Designing a nanobody against a PadR-like regulator

The target is a PadR-like family transcriptional regulator from Eubacteriales, possibly just one domain of it: MADFENQLKKGILSMLVLKLLKEKDMYGYEIIQKLEELSEGYHSLKEGTLYPMLYKFEDKGWVESYKVSFDEERKIPRKYYKITEHGKIEAFNQDMAWHILNEKTNKVLKYIDNKGGGNL

The starting nanobody, numbered sequentially along the chain like the target: EVQLVESGGGLVQPGGSLRLSCAASGFTIRHFFIAWFRQAPGKEREGVSGIASEIGSTYYADSVKGRFTISSDNAKNTVYLQMNSLRPEDTAVYYCARDIYYPRGTIPPENVLYWGKGTLVTVSS

Co-folded model of the target and the binder:
């Protein structure tokens, strides 16, 4: 159960993180917190998973990062991540692939369910 | 359940204008790259224009750039192709299509799984 569920979650985390960054720039902890809030705890992303993913996104040119300058308040600089134009296209293609996958998978499942009266 | 229905074709004089509509049902267009193709008599289908409305990106074949404008109304789940300065060589059946990943350079028909019925555009004096 956990292995199958982990495989499913792993397959979509890239899409979810990119789509969050499409909405606004975020620092790492903010991404983790927002994902958990929006998924009601289902997607509990750890720093050990997130930061390697963000490095990969930067390497692929999907995301870039910057530090926020000190402002008038005493704040520690934070590293923010920003989706690039290339990253927006990638997020769109991953989102489309997710929708196609669900559509085709549900066709198979619906066929099976409609046979639920003894039709081979 | 996935359906694409084109409308707005007709007979028009050279230099005239037409607006094609592609009404989608069974899916939400914002998640997909929606493309227009055309097929002239004796020719292969060719990609004309496409839109990824969620990211505000559009594609135009060189033969129609500056004359055709693609747009969408996500609330109506509909894509439009405004065709201006029409020429006799624009005469074709125009098809709406789904299942093309963006971007792909040219838009080949081989990867399309869902086609509309087509709407005929005739440009003739």
């Amino acid at each position: 159960m956990a292995d199958f569920e982990n495989q499913l979650k792993k397959g979509i985390l890239s899409m979810l993180v990119l789509k969050l960054l499409k909405e606004k720039d975020m620092y790492g902890y903010e991404i983790i917190q927002k994902l958990e809030e929006l998924s009601e705890g289902y997607h509990s992303l750890k720093e050990g998973t997130l930061y390697p993913m963000l490095y990969k996104f930067e390497d692929k040119g999907w995301v870039e990062s910057y530090k926020v300058s000190f402002d008038e308040e005493r704040k520690i600089p934070r590293k923010y991540y920003k989706i690039t134009e290339h990253g927006k296209i990638e997020a769109f293609n991953q989102d489309m692939a997710w929708h196609i996958l669900n559509e085709k998978t549900n066709k198979v499942l619906k066929y099976i369910d409609n046979k639920g009266g003894g039709n081979l | 359940e996935v359906q694409l229905v084109e409308s707005g074709g007709g007979l028009v004089q050279p230099g005239g204008s037409l607006r094609l509509s592609c009404a989608a049902s069974g899916f939400t267009i914002r998640h997909f790259f929606i493309a227009w193709f055309r097929q002239a008599p004796g020719k292969e289908r060719e990609g004309v224009s496409g839109i990824a409305s969620e990211i505000g990106s559009t594609y135009y074949a060189d033969s129609v750039k500056g004359r055709f404008t693609i747009s969408s109304d996500n609330a109506k789940n509909t894509v439009y192709l405004q065709m201006n300065s029409l020429r006799p060589e624009d005469t074709a059946v125009y098809y709406c299509a789904r299942d093309i990943y963006y971007p792909r350079g040219t838009i080949p028909p081989e990867n399309v799984l869902y086609w509309g019925k087509g709407t005929l555009v005739t440009v003739s004096s």

All structures and binding effects here are computed rather than measured, and may be mistaken.

1. What happens when the binder's Tyr102, in CDR3, is changed to Phe? Prediction: the swap is neutral. Tyr102 lies against target Ile89 and Phe92, and its backbone hydrogen-bonds to target Asn93. Phe loses the Phe92 contact but keeps the other two, so the hydroxyl seems dispensable. The starting design remains the parent, the best so far, on which each swap is made.

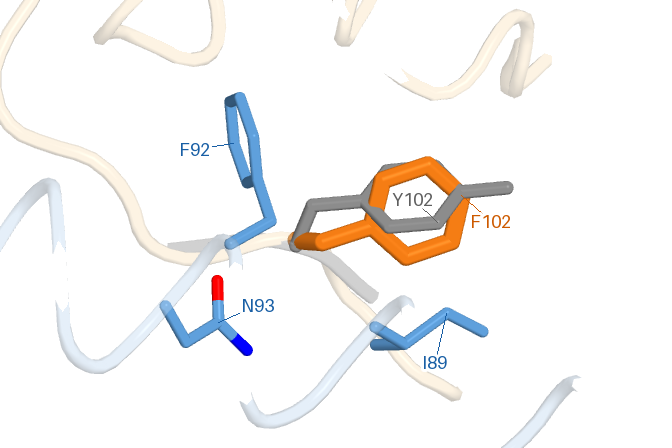
Tyr102 to Phe beside target Ile89, Phe92 and Asn93, with the old side chain gray, the new one orange and the target's residues blue. These views use one predicted model apiece and draw its polar contacts as dashes; the text counts only contacts that most of the models share.

2. How does the neighboring CDR3 swap, Tyr101 to Trp, fare? Prediction: binding is essentially unchanged. Tyr101 rests on target Asn93, Met96 and Ala97, and Trp keeps only the last two. Binder Ile55 also loses touch with target Lys88. The larger ring appears to fit without adding anything, and the parent stands.

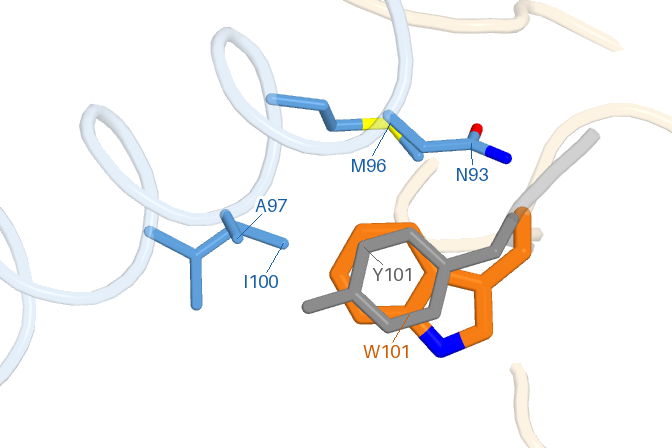
Tyr101 to Trp, with target Asn93, Met96, Ala97 and Ile100.

3. What follows from Arg98 to His, at the base of CDR3? Prediction: the design binds far more weakly. Arg98 forms a salt bridge with target Glu103, whereas the His design cannot be placed reliably on the target. Being shorter and mostly uncharged, His probably cannot sustain that pairing. Arg98 stays.

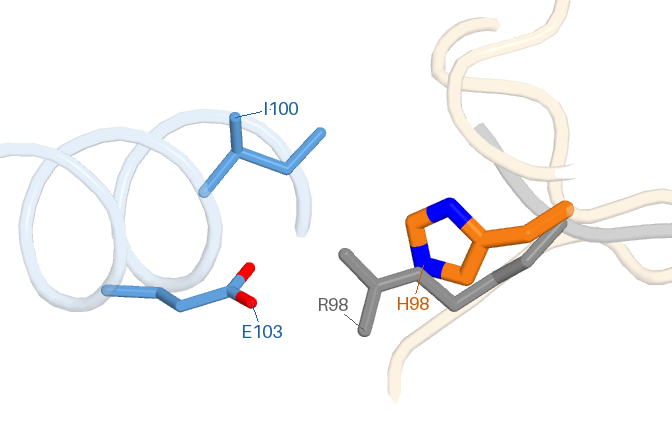
Arg98 to His, near target Ile100 and Glu103.

4. What does Phe33 to Asn, in CDR1, do? Prediction: the modelled interface deteriorates. Phe33 sits against target Phe92, while Asn only grazes Phe92 and Met96. Binder His31 gains a contact with target Asp95, but Tyr101 comes away from target Met96 and Ala97, and Ile55 from target Lys88. A polar amide may suit this nonpolar patch poorly, and the swap is dropped.

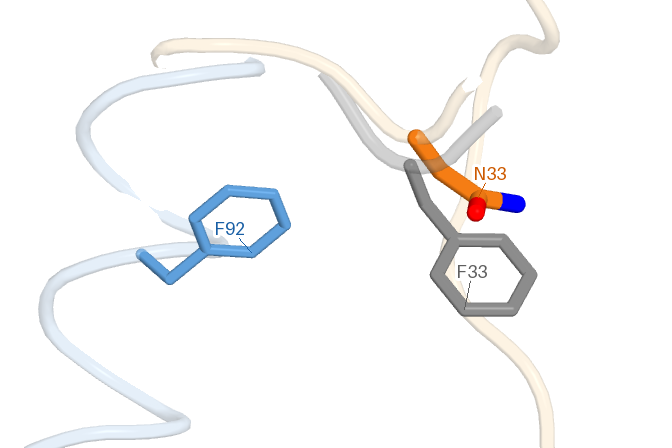
Phe33 to Asn, beside target Phe92.

5. Does Phe27 to Tyr, also in CDR1, make a difference? Prediction: this design is expected to be a weaker binder. Either ring merely brushes target Glu103, so the contacts do not explain the loss. The parent keeps Phe27.

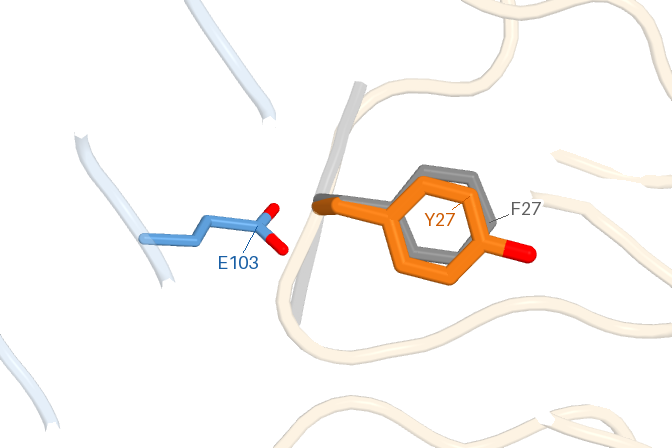
Phe27 to Tyr, with target Glu103.

6. What about Tyr102 to Asn in CDR3? Prediction: the swap is neutral and is not adopted. Asn makes no lasting contact, giving up target Ile89, Phe92 and Asn93. Binder Tyr101 trades target Asn93 and Met96 for Phe92, while Phe33 loses Phe92. Together with the Phe variant, this suggests that position 102 contributes less than its contacts imply.

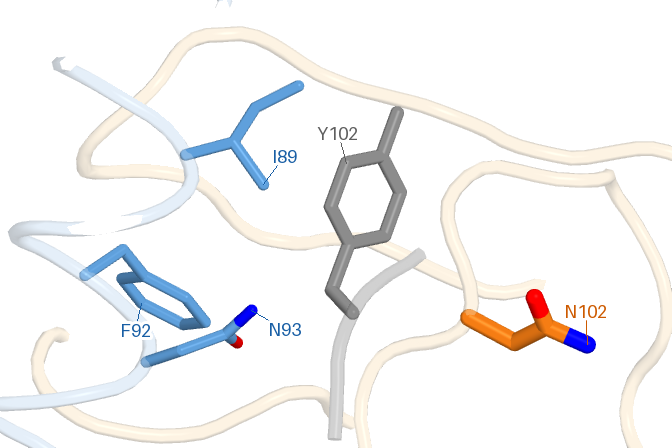
Tyr102 to Asn, with target Ile89, Phe92 and Asn93.

7. How does the binder respond to Pro108 to Gly in CDR3? Prediction: it binds more tightly. Neither residue has a stable contact with the target, and the only change elsewhere is that binder Ile55 leaves target Lys88. The contacts offer no explanation, though replacing rigid Pro with flexible Gly might let the loop settle more comfortably. This design becomes the parent.

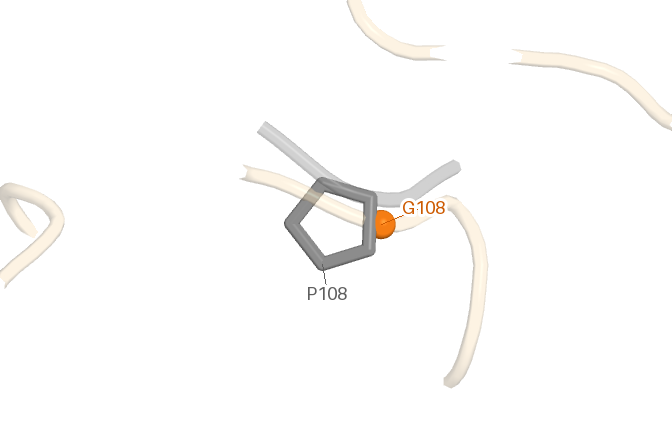
Pro108 to Gly, with no target residue near enough to be drawn.

8. What comes of Ser57 to Ile in CDR2? Prediction: the swap is deleterious. Ser57 has no persistent partner on the target, whereas Ile reaches target Ile89. A new hydrophobic contact would ordinarily look attractive, so any cost presumably lies elsewhere, perhaps in fitting a branched side chain into the loop. Ser57 is retained.

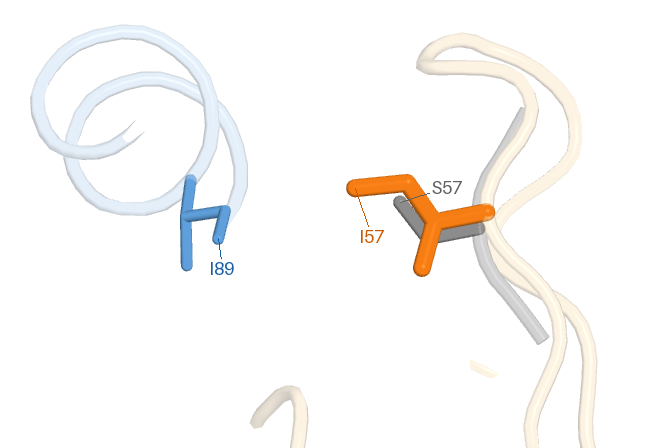
Ser57 to Ile, next to target Ile89.

9. What is the effect of Phe32 to Gly in CDR1? Prediction: the design is expected to be a much weaker binder. Phe32 nestles among target Met96, His99 and Ile100, and with Gly no dependable binding arrangement emerges. Removing the ring likely empties a central, largely hydrophobic site. The parent is unchanged.

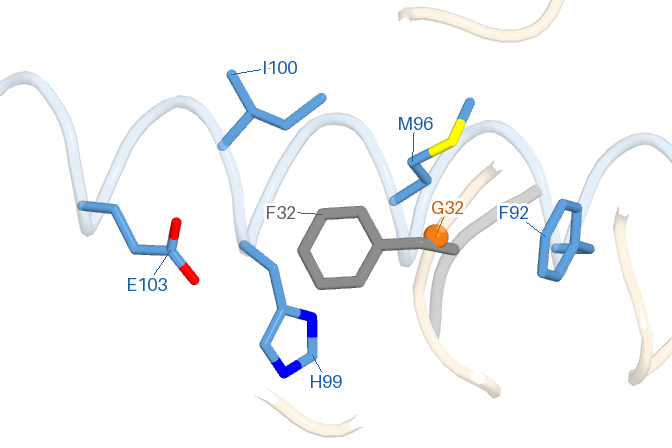
Phe32 to Gly, with target Phe92, Met96, His99, Ile100 and Glu103.

10. How does Phe33 to Ala in CDR1 turn out? Prediction: the design binds more weakly. Where Phe presses on target Phe92, Ala only skims Phe92 and Met96. Binder Tyr101 also loses target Met96 and Ala97, and Tyr102 loses target Ile89. In this parent, the ring may help hold CDR3 against the target, and Phe33 stays.

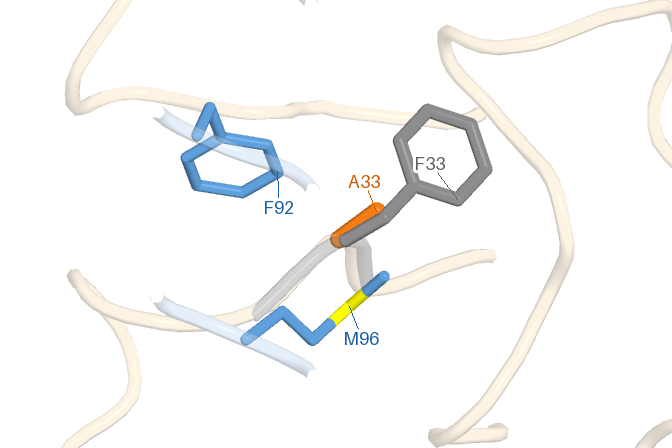
Phe33 to Ala, beside target Phe92 and Met96.

11. Does Arg30 to Ile, in CDR1, matter? Prediction: the modelled interface is neither better nor worse. Both side chains have only a glancing contact with target Phe92. Exchanging a charged residue for a hydrophobic one probably counts for little at this peripheral position, and the parent carries on.

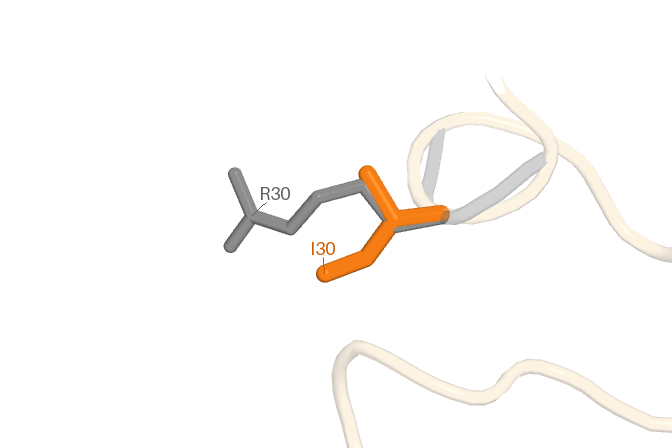
Arg30 to Ile, with no target residue within drawing range.

12. What results from Tyr114 to Ser, at the end of CDR3? Prediction: the swap is neutral. Tyr114 hydrogen-bonds to target Lys104, a link that the short Ser does not keep. Binder Leu113 gains target Ile100, while Tyr101 loses target Ala97. Binder Glu54 loses both a salt bridge to target Lys19 and an unfavorable closeness to target Asp95. These changes may offset one another, and Tyr114 remains.

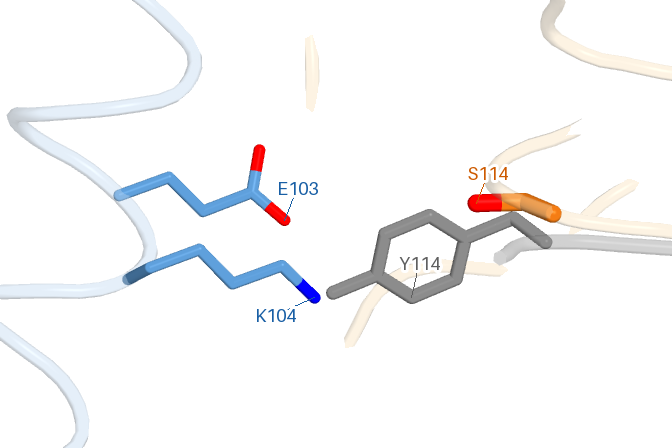
Tyr114 to Ser, near target Glu103 and Lys104.

13. What happens with His31 to Arg in CDR1? Prediction: the modelled interface deteriorates sharply. His31 hydrogen-bonds to target Asp95 and leans on target His99. Arg forms a salt bridge with Asp95 and both touches and hydrogen-bonds to His99, so the contacts look richer and fail to account for the result. The long, flexible side chain may be costly to hold here. His31 is kept.

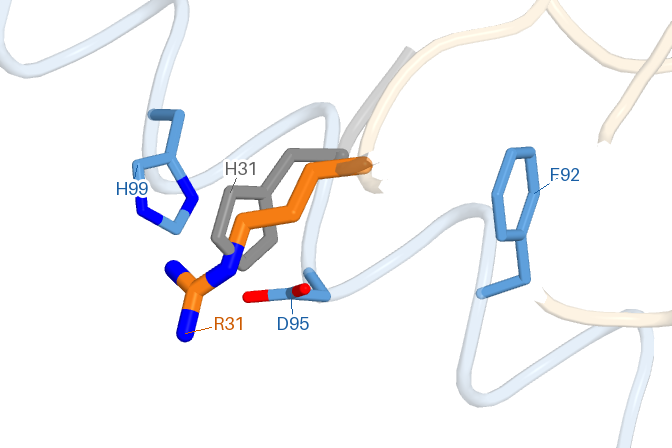
His31 to Arg, with target Phe92, Asp95 and His99.

14. How does Phe32 to Asn in CDR1 compare with the parent? Prediction: the swap is strongly deleterious and is discarded. As with Gly, the design finds no convincing position on the target. A small polar amide seems unable to replace the ring's packing against target Met96, His99 and Ile100.

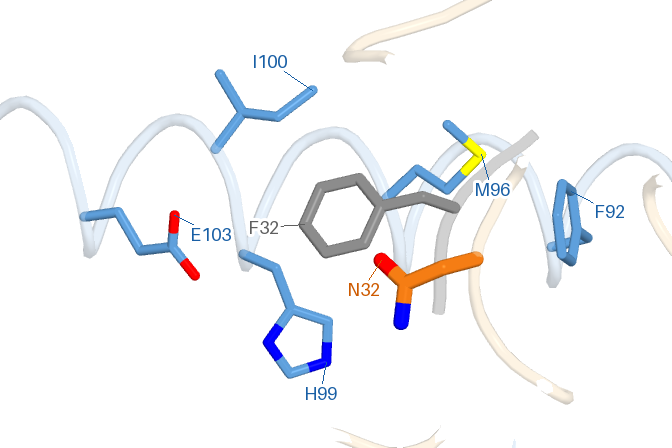
Phe32 to Asn, with target Phe92, Met96, His99, Ile100 and Glu103.

15. What does the binder's Asp99 to Leu, in CDR3, bring? Prediction: the design is expected to be a stronger binder. Asp lightly touches target Ile100 and Lys104, and Leu lightly touches target Met96. The larger changes are indirect: binder Leu113 settles on target Ile100 and Lys104, Ile55 regains target Lys88, and Glu54 no longer sits close to the like charge of target Asp95. Binder Tyr101 gives up target Met96 and Ala97. Removing a charge beside a hydrophobic patch may help CDR3 reseat itself. This is the new parent, carrying Gly108 and Leu99.

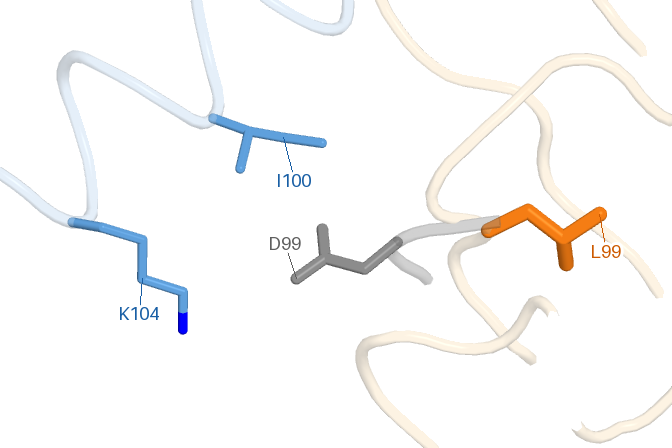
Asp99 to Leu, near target Ile100 and Lys104.

16. What about Phe32 to Trp in CDR1? Prediction: the design binds more weakly. Trp covers the same target Met96, His99 and Ile100, and contacts appear between binder Phe33 and target Met96 and between the two chains' Ile100 residues. However, binder His31 loses its hold on target Asp95 and His99, and Glu54 again nears target Asp95. The bulkier ring probably displaces its neighbor, so Phe32 stays.

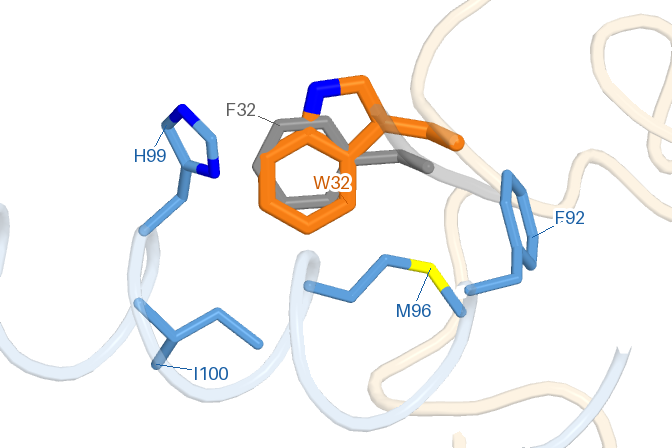
Trp in place of Phe32, with target Phe92, Met96, His99 and Ile100.

17. How does Phe33 to Ala in CDR1 fare in the present parent? Prediction: the swap is beneficial and is kept. Here Phe33 only grazes target Phe92 and Met96, whereas Ala sits against Phe92. Binder Arg104 now touches and hydrogen-bonds to target His86, and Tyr101 contacts target Asn93, although Phe32 loses target Ile100 and Tyr102 loses target Ile89. The same swap was deleterious in design 10, whose parent differs only in having Asp99. Leu99 may therefore rearrange the loops so that the ring becomes an obstacle.

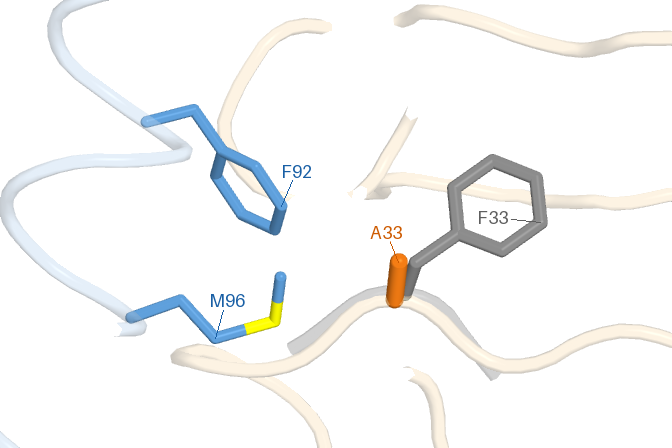
Phe33 to Ala, with target Phe92 and Met96.

The best design combines Pro108 to Gly, Asp99 to Leu and Phe33 to Ala. It has a confidently modelled interface and is predicted to bind far more tightly than the starting nanobody: EVQLVESGGGLVQPGGSLRLSCAASGFTIRHFAIAWFRQAPGKEREGVSGIASEIGSTYYADSVKGRFTISSDNAKNTVYLQMNSLRPEDTAVYYCARLIYYPRGTIGPENVLYWGKGTLVTVSS

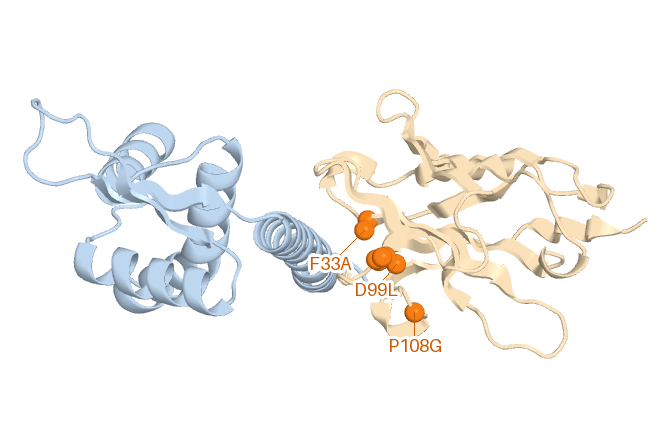
The whole final complex, with the target pale blue, the binder pale orange and the side chains that differ from the start as orange spheres.

What does this target want from a binder? The predictions favor nonpolar cover for its helical surface, flanked by polar partners. Binder Phe32 is central, lying on target Met96 and His99, and neither Gly, Asn nor the larger Trp replaces it well. Binder Arg98 supplies a long, positive side chain for target Glu103, and His31 a compact hydrogen-bonding partner for target Asp95. Binder Ala33, Ala52, Glu54, Ile55 and Tyr102 surround target Phe92. Glu54 also pairs with target Lys19 and Lys22, and Arg104 with target His86, though neither position is tested by a swap.

The predictions also favor Gly at binder position 108 and Leu at 99, with Ala at 33 helping only once Leu99 is present. Positions 30, 101, 102 and 114 tolerate the swaps tried. Beyond replacing Phe32, the choices to avoid are His at 98, Arg at 31, Tyr at 27, Ile at 57 and, at least alongside Asp99, Asn or Ala at 33. An added contact alone is no assurance of tighter predicted binding.